# Changing a minibinder against protocatechuate 3,4-dioxygenase

The target is the alpha subunit of bacterial protocatechuate 3,4-dioxygenase.

Target sequence: MTTPSQTVGPFFGHALPYEGGPEIVAGARRDAIRVHGRVYDGAGAPVPDALVEIWQADETGTIPRGPGGLRRAVGGFSGFGRCPTGADGSYWFSTVKPGPVGAGAPYLAVLVFARGLLKPVFTRLYFPEDAHDEDPLLAEVPVARRDTLIAEREADGSYRFDIHLQGERETVFLGF

Starting binder, the first parent: QSLYEKIVEEYIEKLADELMEMFQKAYKKGKISKPELKFFLDLMANKFPDNEKARKKIERVKKQYGL

Co-folded model of the target and the binder:
């Protein structure tokens, strides 16, 4: 049995070592975007021992080439980032807005690992400035729930995306 | 030490299996397209570049779907 307050533990730590963490691209890049939010459980409490991962294409919708999982060069785009949540459930990333993959709107794939989850949960972060009405996945999400997949653009230009693992405000996860 | 490395490798293999199952289920349920399945599998290969068993499993799944 592992405790909720320990680090991500041997399983998370070994499975998820990755240089760079939440800084997928340097924050100083002119095209960098900031993404942040909090992870909540079904009771609305923050989840401080979660690990949030972003999986994404580059700004042209292309997969990065080379040894992505172990590459740590500043400015080298891996398509992958991870951020453990803080005590208040908060996470953040510095990245670029991806181009679309396939026919849909651009998105960041979001995975969350948390104590109490047997498998990671998987969702998408869509951007509010994009047209979504022809996105094949959003078309299958009930209209009332689509907003759980769309980030909010904040006054400072960052994107806020809260993740609710359960409950009435539950983020829509790609079901398995 | 090889024991530590072996534990890490087995964990990576198990994680890769779980992620591949998740993406395949999403595809079979129509939640992601075939190009998106390819996208996730290619990113997964980048995520586990040093684990030969994980890479072979990913390639096998790609071949299963004509990717």
């Amino acid at each position: 049995m592992t405790t909720p307050s320990q680090t991500v533990g041997p399983f998370f730590g070994h499975a998820l070592p990755y240089e760079g963490g939440p800084e997928i691209v340097a924050g100083a890049r002119r095209d960098a975007i900031r993404v942040h939010g909090r992870v909540y459980d079904g009771a609305g409490a923050p989840v401080p021992d979660a690990l949030v991962e972003i999986w994404q294409a580059d700004e042209t919708g292309t997969i990065p080439r080379g040894p992505g999982g172990l590459r740590r060069a500043v400015g080298g785009f891996s398509g992958f980032g991870r951020c453990p949540t803080g005590a208040d459930g908060s996470y953040w990333f510095s990245t670029v807005k991806p181009g679309p993959v396939g026919a849909g709107a651009p998105y960041l794939a979001v995975l969350v690992f948390a104590r109490g989850l047997l498998k990671p949960v998987f969702t998408r972060l869509y951007f509010p400035e994009d047209a979504h009405d022809e996105d094949p996945l959003l078309a299958e999400v009930p209209v009332a729930r689509r907003d759980t997949l769309i980030a909010e653009r904040e006054a400072d230009g960052s994107y806020r995306f809260d993740i609710h693992l359960q409950g009435e405000r539950e983020t829509v996860f790609l079901g398995f | 030490q090889s024991l530590y490395e072996k534990i890490v490798e087995e964990y990576i293999e198990k994680l890769a299996d779980e992620l591949m199952e998740m993406f395949q289920k999403a595809y079979k349920k129509g939640k992601i397209s075939k190009p998106e399945l390819k996208f996730f599998l290619d990113l997964m290969a980048n995520k586990f570049p040093d684990n030969e068993k994980a890479r072979k499993k990913i390639e096998r799944v790609k071949k299963q779907y004509g990717l």

Nothing here is measured in a lab: structures and outcomes alike are computed predictions.

## F39M

Problem: Binder F39, in helix 2, packs against target Q56, A57, I63 and V101. What is the predicted verdict on F39M?

Solution: Beneficial, so this becomes the parent. M39 trades target Q56 for Y107, and binder N46 switches its hydrogen bond from the backbone of target P64 to that of S78. Flexible methionine may fit here better than a rigid ring.

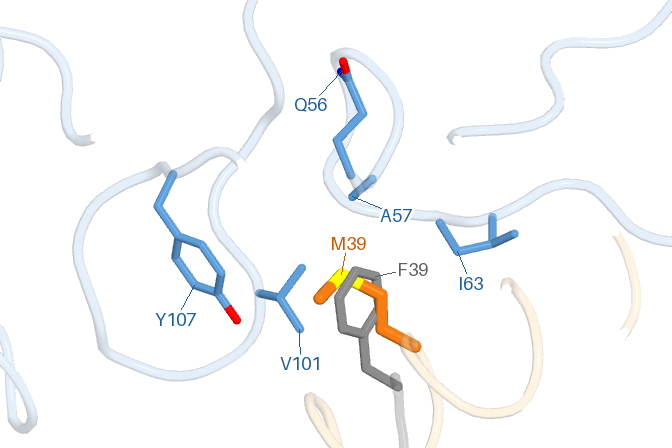
F39M beside target Q56, A57, I63, V101 and Y107, with the old side chain gray, the new one orange and target residues blue. Here and below, any dashes link polar atoms that lie close in one sampled model; some don't hold up in repeat predictions, and the text doesn't count them.

## I32D

Problem: Binder loop residue I32 grazes target R124. What is the net effect of I32D on predicted binding?

Solution: A large loss, and the parent stays. The variant cannot be placed reliably, so contacts offer no explanation. Replacing a hydrophobic side chain with a charge may unsettle the loop.

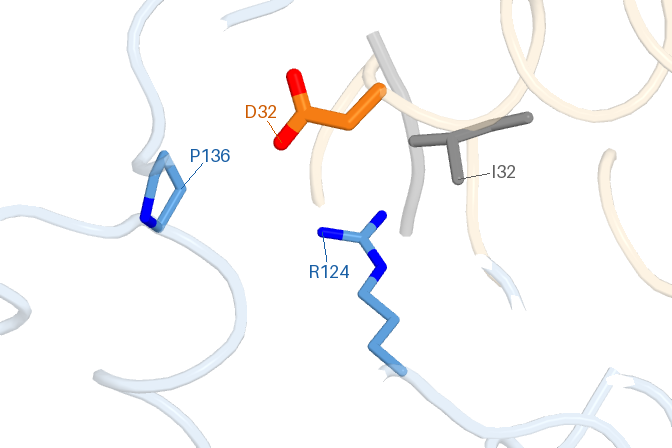
I32D, laid onto the parent's pose, near target R124 and P136.

## F40I

Problem: Binder F40, in helix 2, rests on target A109 and F122. Is F40I a predicted upgrade?

Solution: No, a downgrade, and it is dropped. I40 only brushes target W55, probably being too short to reach the ring's partners.

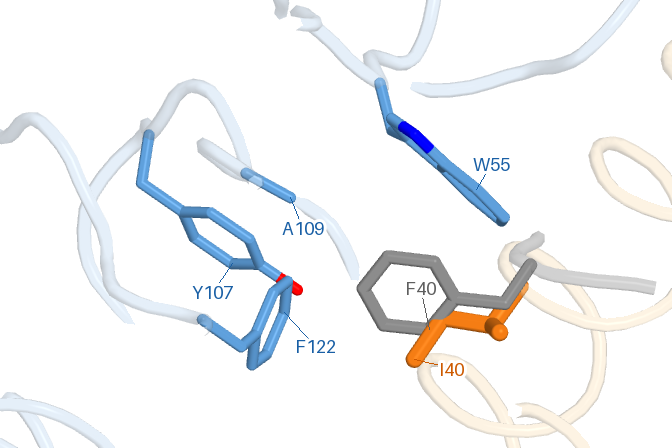
F40I with target W55, Y107, A109 and F122.

## Y11E

Problem: Binder Y11, in helix 1, lies against target F11. What is the predicted verdict on Y11E?

Solution: Neutral, so the parent stays. E11 makes no lasting contact, suggesting that the ring's packing contributes little.

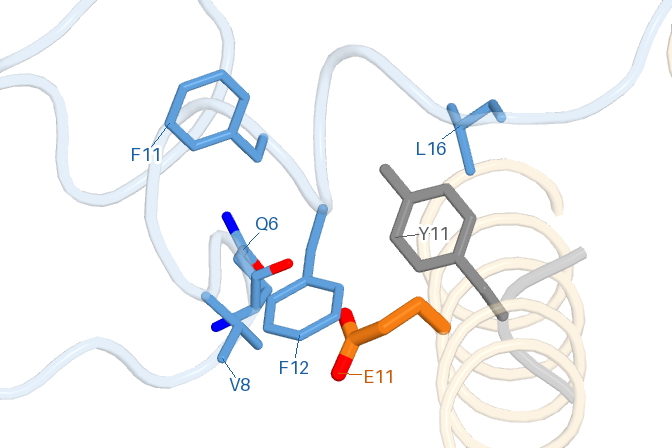
Y11E with target Q6, V8, F11, F12 and L16.

## F40M

Problem: Binder F40 sits on target A109 and F122. What does F40M do to predicted binding?

Solution: It has no net effect and is not kept. M40 packs against target W55 and A109, and the pose shifts, costing several contacts with target F176. Methionine's reach may let it substitute where isoleucine cannot.

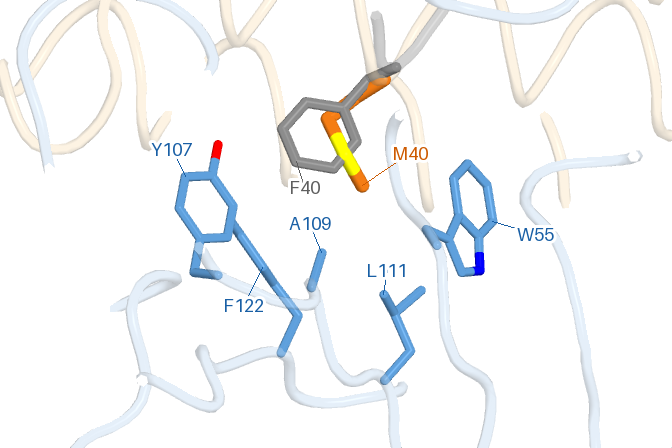
F40M with target W55, Y107, A109, L111 and F122.

## Y11E+L43I+P49Y

Problem: Binder Y11 touches target F11, L43 in helix 2 contacts target W55, Q56, I63 and G79, and loop residue P49 has no steady partner. Is Y11E+L43I+P49Y a predicted upgrade?

Solution: Yes, and all three changes carry forward. The pose shifts: E11 meets target F12, I43 adds target F80, and Y49 skims target G68. Fuller packing may help, but this variant cannot credit any single change.

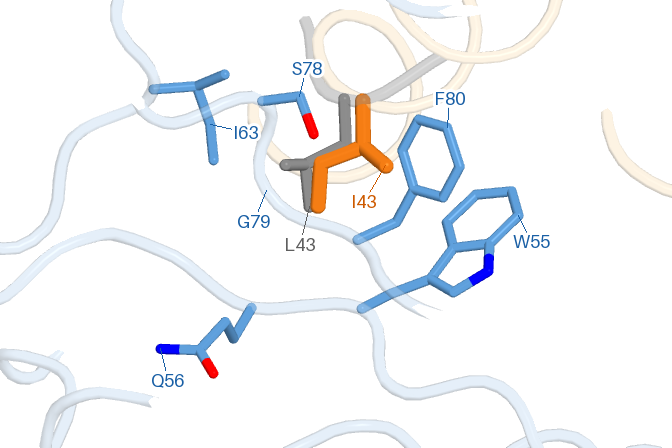
L43I with target W55, Q56, I63, S78, G79 and F80.

## Y4R+E36K+Y49W

Problem: Binder Y4, in helix 1, and Y49 lightly touch target F12 and G68, respectively. Binder E36, in helix 2, packs against target V101 and Y107, hydrogen-bonds to Y107 and forms a salt bridge with R124. What is the predicted verdict on Y4R+E36K+Y49W?

Solution: Strongly detrimental, and the parent stays. No dependable pose emerges. Repulsion between K36 and target R124 is plausible, though the changes are not separated.

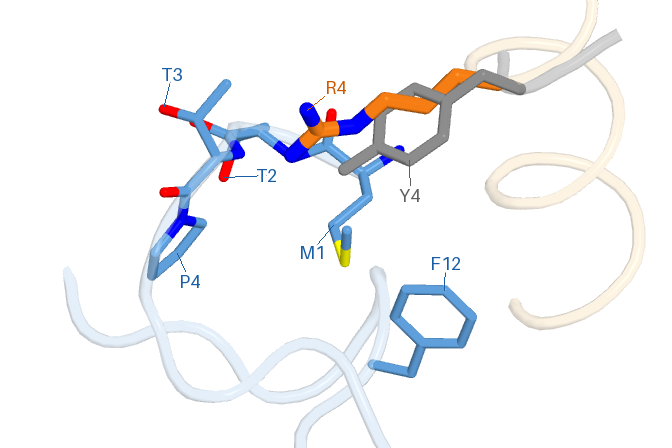
Y4R, laid onto the parent's pose, near target M1, T2, T3, P4 and F12.

## I43L

Problem: Binder I43 nestles among target W55, Q56, I63, G79 and F80. What is the net effect of I43L on predicted binding?

Solution: Essentially none, so I43 stays. Leucine keeps the same partners. Either isomer seems to fit, so L43I alone is unlikely to explain the earlier gain.

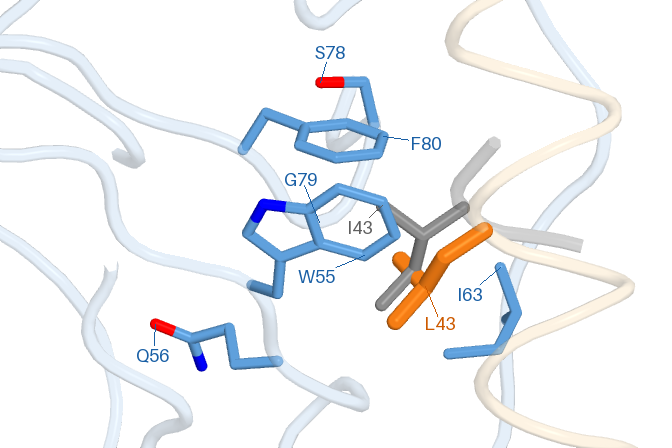
I43L with target W55, Q56, I63, S78, G79 and F80.

## A26L

Problem: Binder A26, in helix 1, touches target F176. Is A26L a predicted upgrade?

Solution: No, a sideways move, and A26 stays. L26 also reaches target F122 and L174, but binder K31 loses F176 and binder F40 loses target Y107. The gains and losses may cancel.

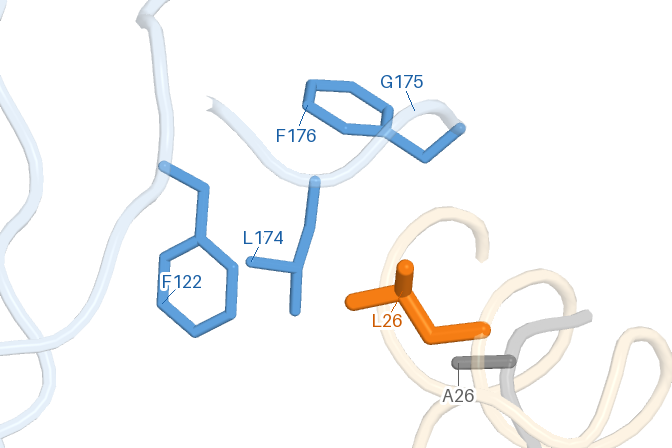
A26L with target F122, L174, G175 and F176.

## E36M

Problem: Binder E36 engages target V101, Y107 and R124. What is the predicted verdict on E36M?

Solution: Strongly detrimental, so it is discarded. M36 merely leans on R124, and binder K31 loses its salt bridge with target E140. Giving up charge pairing, hydrogen bonding and the original packing together probably explains the large loss.

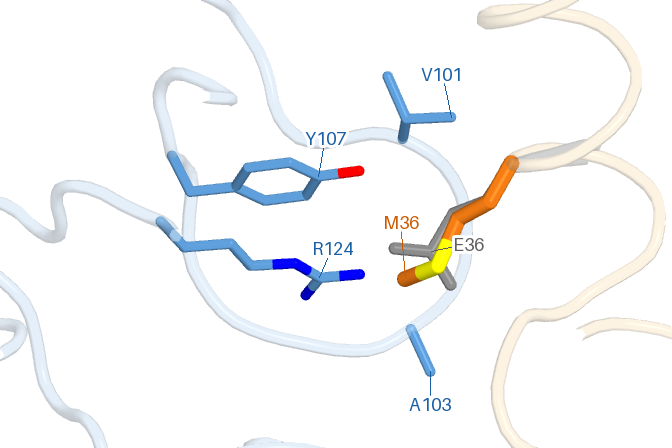
E36M with target V101, A103, Y107 and R124.

## K29R

Problem: Binder K29, in helix 1, hydrogen-bonds to the backbone of target F176. What does K29R do to predicted binding?

Solution: It has no net effect, and K29 stays. Arginine makes the same bond, apparently adding nothing.

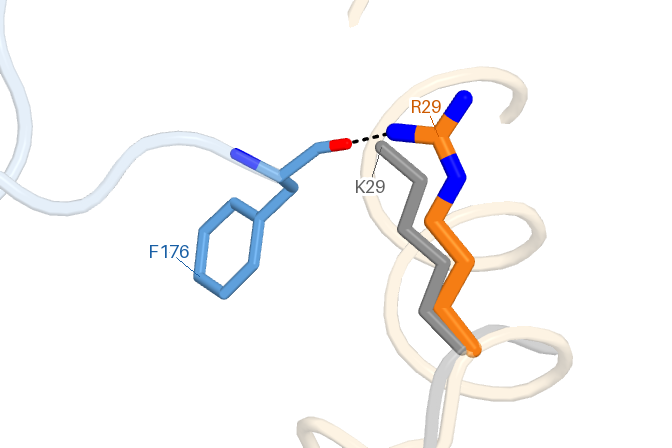
K29R with target F176.

## F48L

Problem: Binder F48, in helix 2, has no consistent target contact. Is F48L a predicted upgrade?

Solution: No, a sideways move that is not kept. L48 finds no partner either, suggesting that this position lies outside the interface.

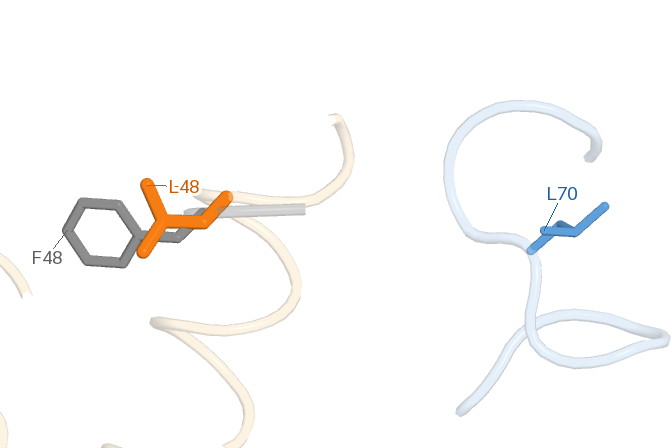
F48L with target L70.

## E36D

Problem: Binder E36 bonds with target Y107 and R124 while packing against V101 and Y107. What is the predicted verdict on E36D?

Solution: Detrimental, so E36 stays. D36 keeps the hydrogen bond and salt bridge but loses the packing, and the bridge from binder K31 to target E140 disappears. Length seems to matter alongside charge.

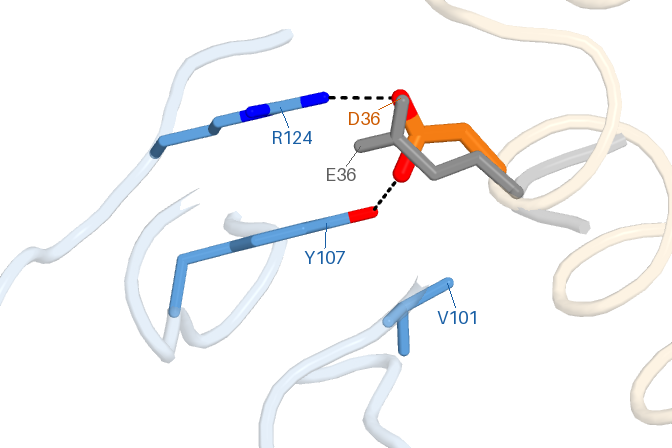
E36D with target V101, Y107 and R124.

## F48K

Problem: Binder F48 lacks a steady target partner. What is the net effect of F48K on predicted binding?

Solution: None to speak of, and the parent stays. The pose shifts, but K48 also stays clear of the target, which may explain why even a charge is tolerated.

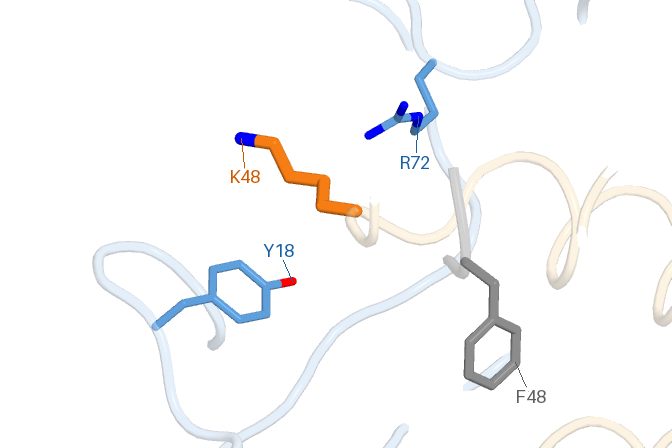
F48K, with the parent laid onto the new pose, near target Y18 and R72.

## K31Q

Problem: Binder loop residue K31 forms a salt bridge with target E140 and rests on target F176. Is K31Q a predicted upgrade?

Solution: No, a sideways move, so K31 stays. Q31 keeps F176 and hydrogen-bonds to the backbone of target G175. The salt bridge appears replaceable.

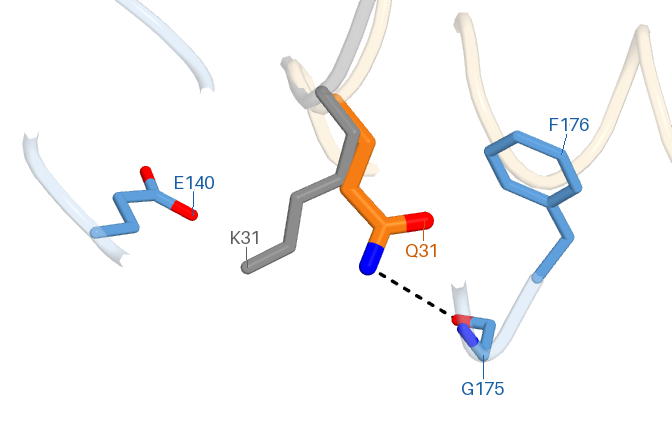
K31Q with target E140, G175 and F176.

## I12T+L15T+K29F

Problem: In binder helix 1, I12 contacts target H14, L15 contacts target H14 and P120, and K29 bonds to target F176's backbone. What is the predicted verdict on I12T+L15T+K29F?

Solution: Neutral, and none is kept. T12 just grazes H14, while T15 and F29 lose steady contact. The lost contacts may be minor, or offset by binder Y49 now packing against target L70.

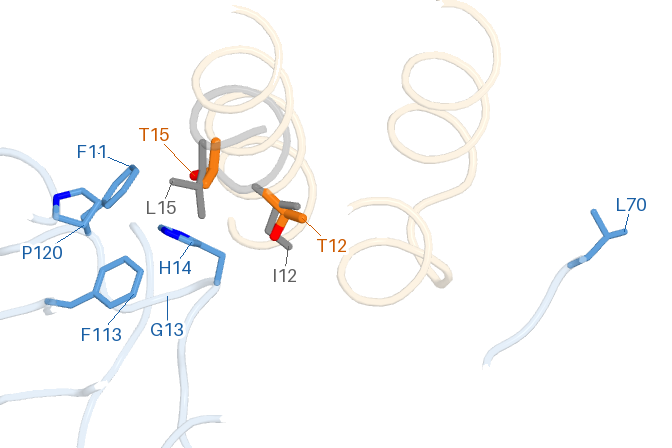
L15T and I12T with target F11, G13, H14, L70, F113 and P120.

## E36Q

Problem: Binder E36 pairs its charge with target R124 and also contacts V101 and Y107. What does E36Q do to predicted binding?

Solution: It brings a net loss and is dropped. Q36 keeps the packing and hydrogen-bonds to V101's backbone, but loses the salt bridge and the bond to Y107. Glutamate's length without its charge seems insufficient.

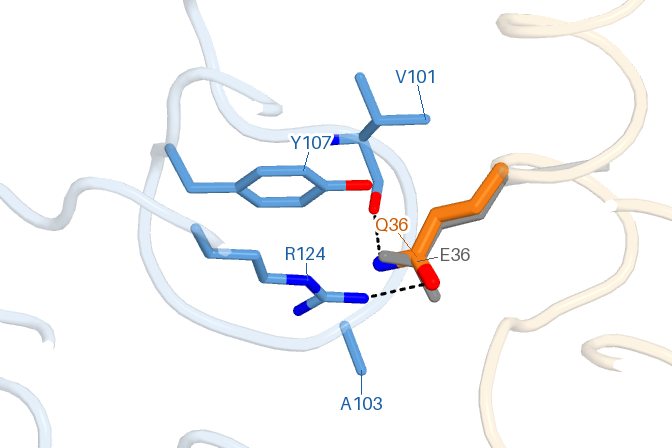
E36Q with target V101, A103, Y107 and R124.

## F40Y

Problem: Binder F40 now packs against target Y107, A109 and F122. Is F40Y a predicted upgrade?

Solution: Yes, and it becomes the parent. Y40 keeps A109 and F122 and hydrogen-bonds to Y107, while binder I32 gains contact with target F176. Tyrosine probably helps by preserving the ring's fit and adding a polar anchor.

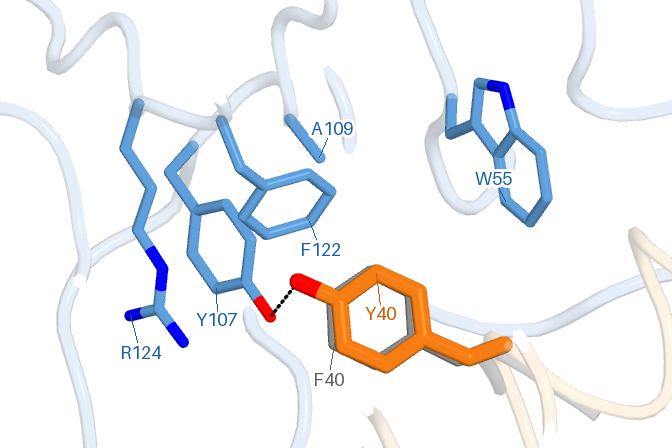
F40Y with target W55, Y107, A109, F122 and R124.

## What the predictions favor

The best design carries Y11E+F39M+F40Y+L43I+P49Y. It has a confidently modelled interface and is predicted to bind far better than the start.

Final sequence: QSLYEKIVEEEIEKLADELMEMFQKAYKKGKISKPELKMYLDIMANKFYDNEKARKKIERVKKQYGL

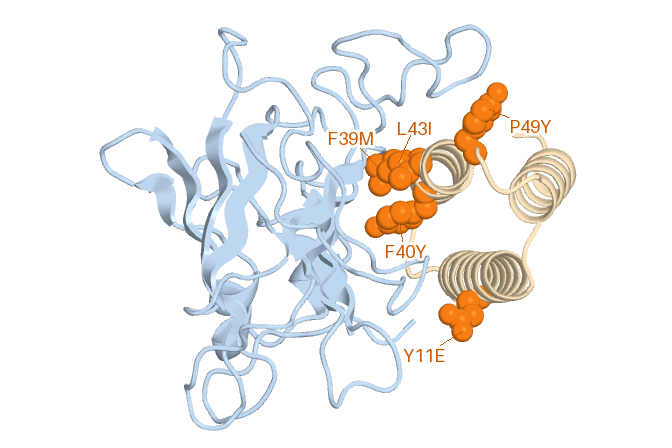
The final complex, with the target pale blue, the binder pale orange and side chains that differ from the start as orange spheres.

Binder helix 2 carries much of the interface. The predictions favor glutamate at 36, long enough to pack against target V101 and Y107 and charged to pair with R124. They prefer flexible methionine at 39, beside target I63 and V101, and tyrosine at 40, covering target A109 and F122 while bonding to Y107. Position 43 accepts isoleucine or leucine against target W55 and F80.

Binder L19, M22 and F23 add hydrophobic packing across target W55, F122 and F176, and binder K47 pairs with target E53, though none of these is varied. Binder positions 11, 26, 29, 31 and 48 look tolerant of the changes tried.

The predictions argue against shortening or neutralizing binder E36, placing a short branched side chain at 40, or putting aspartate at 32.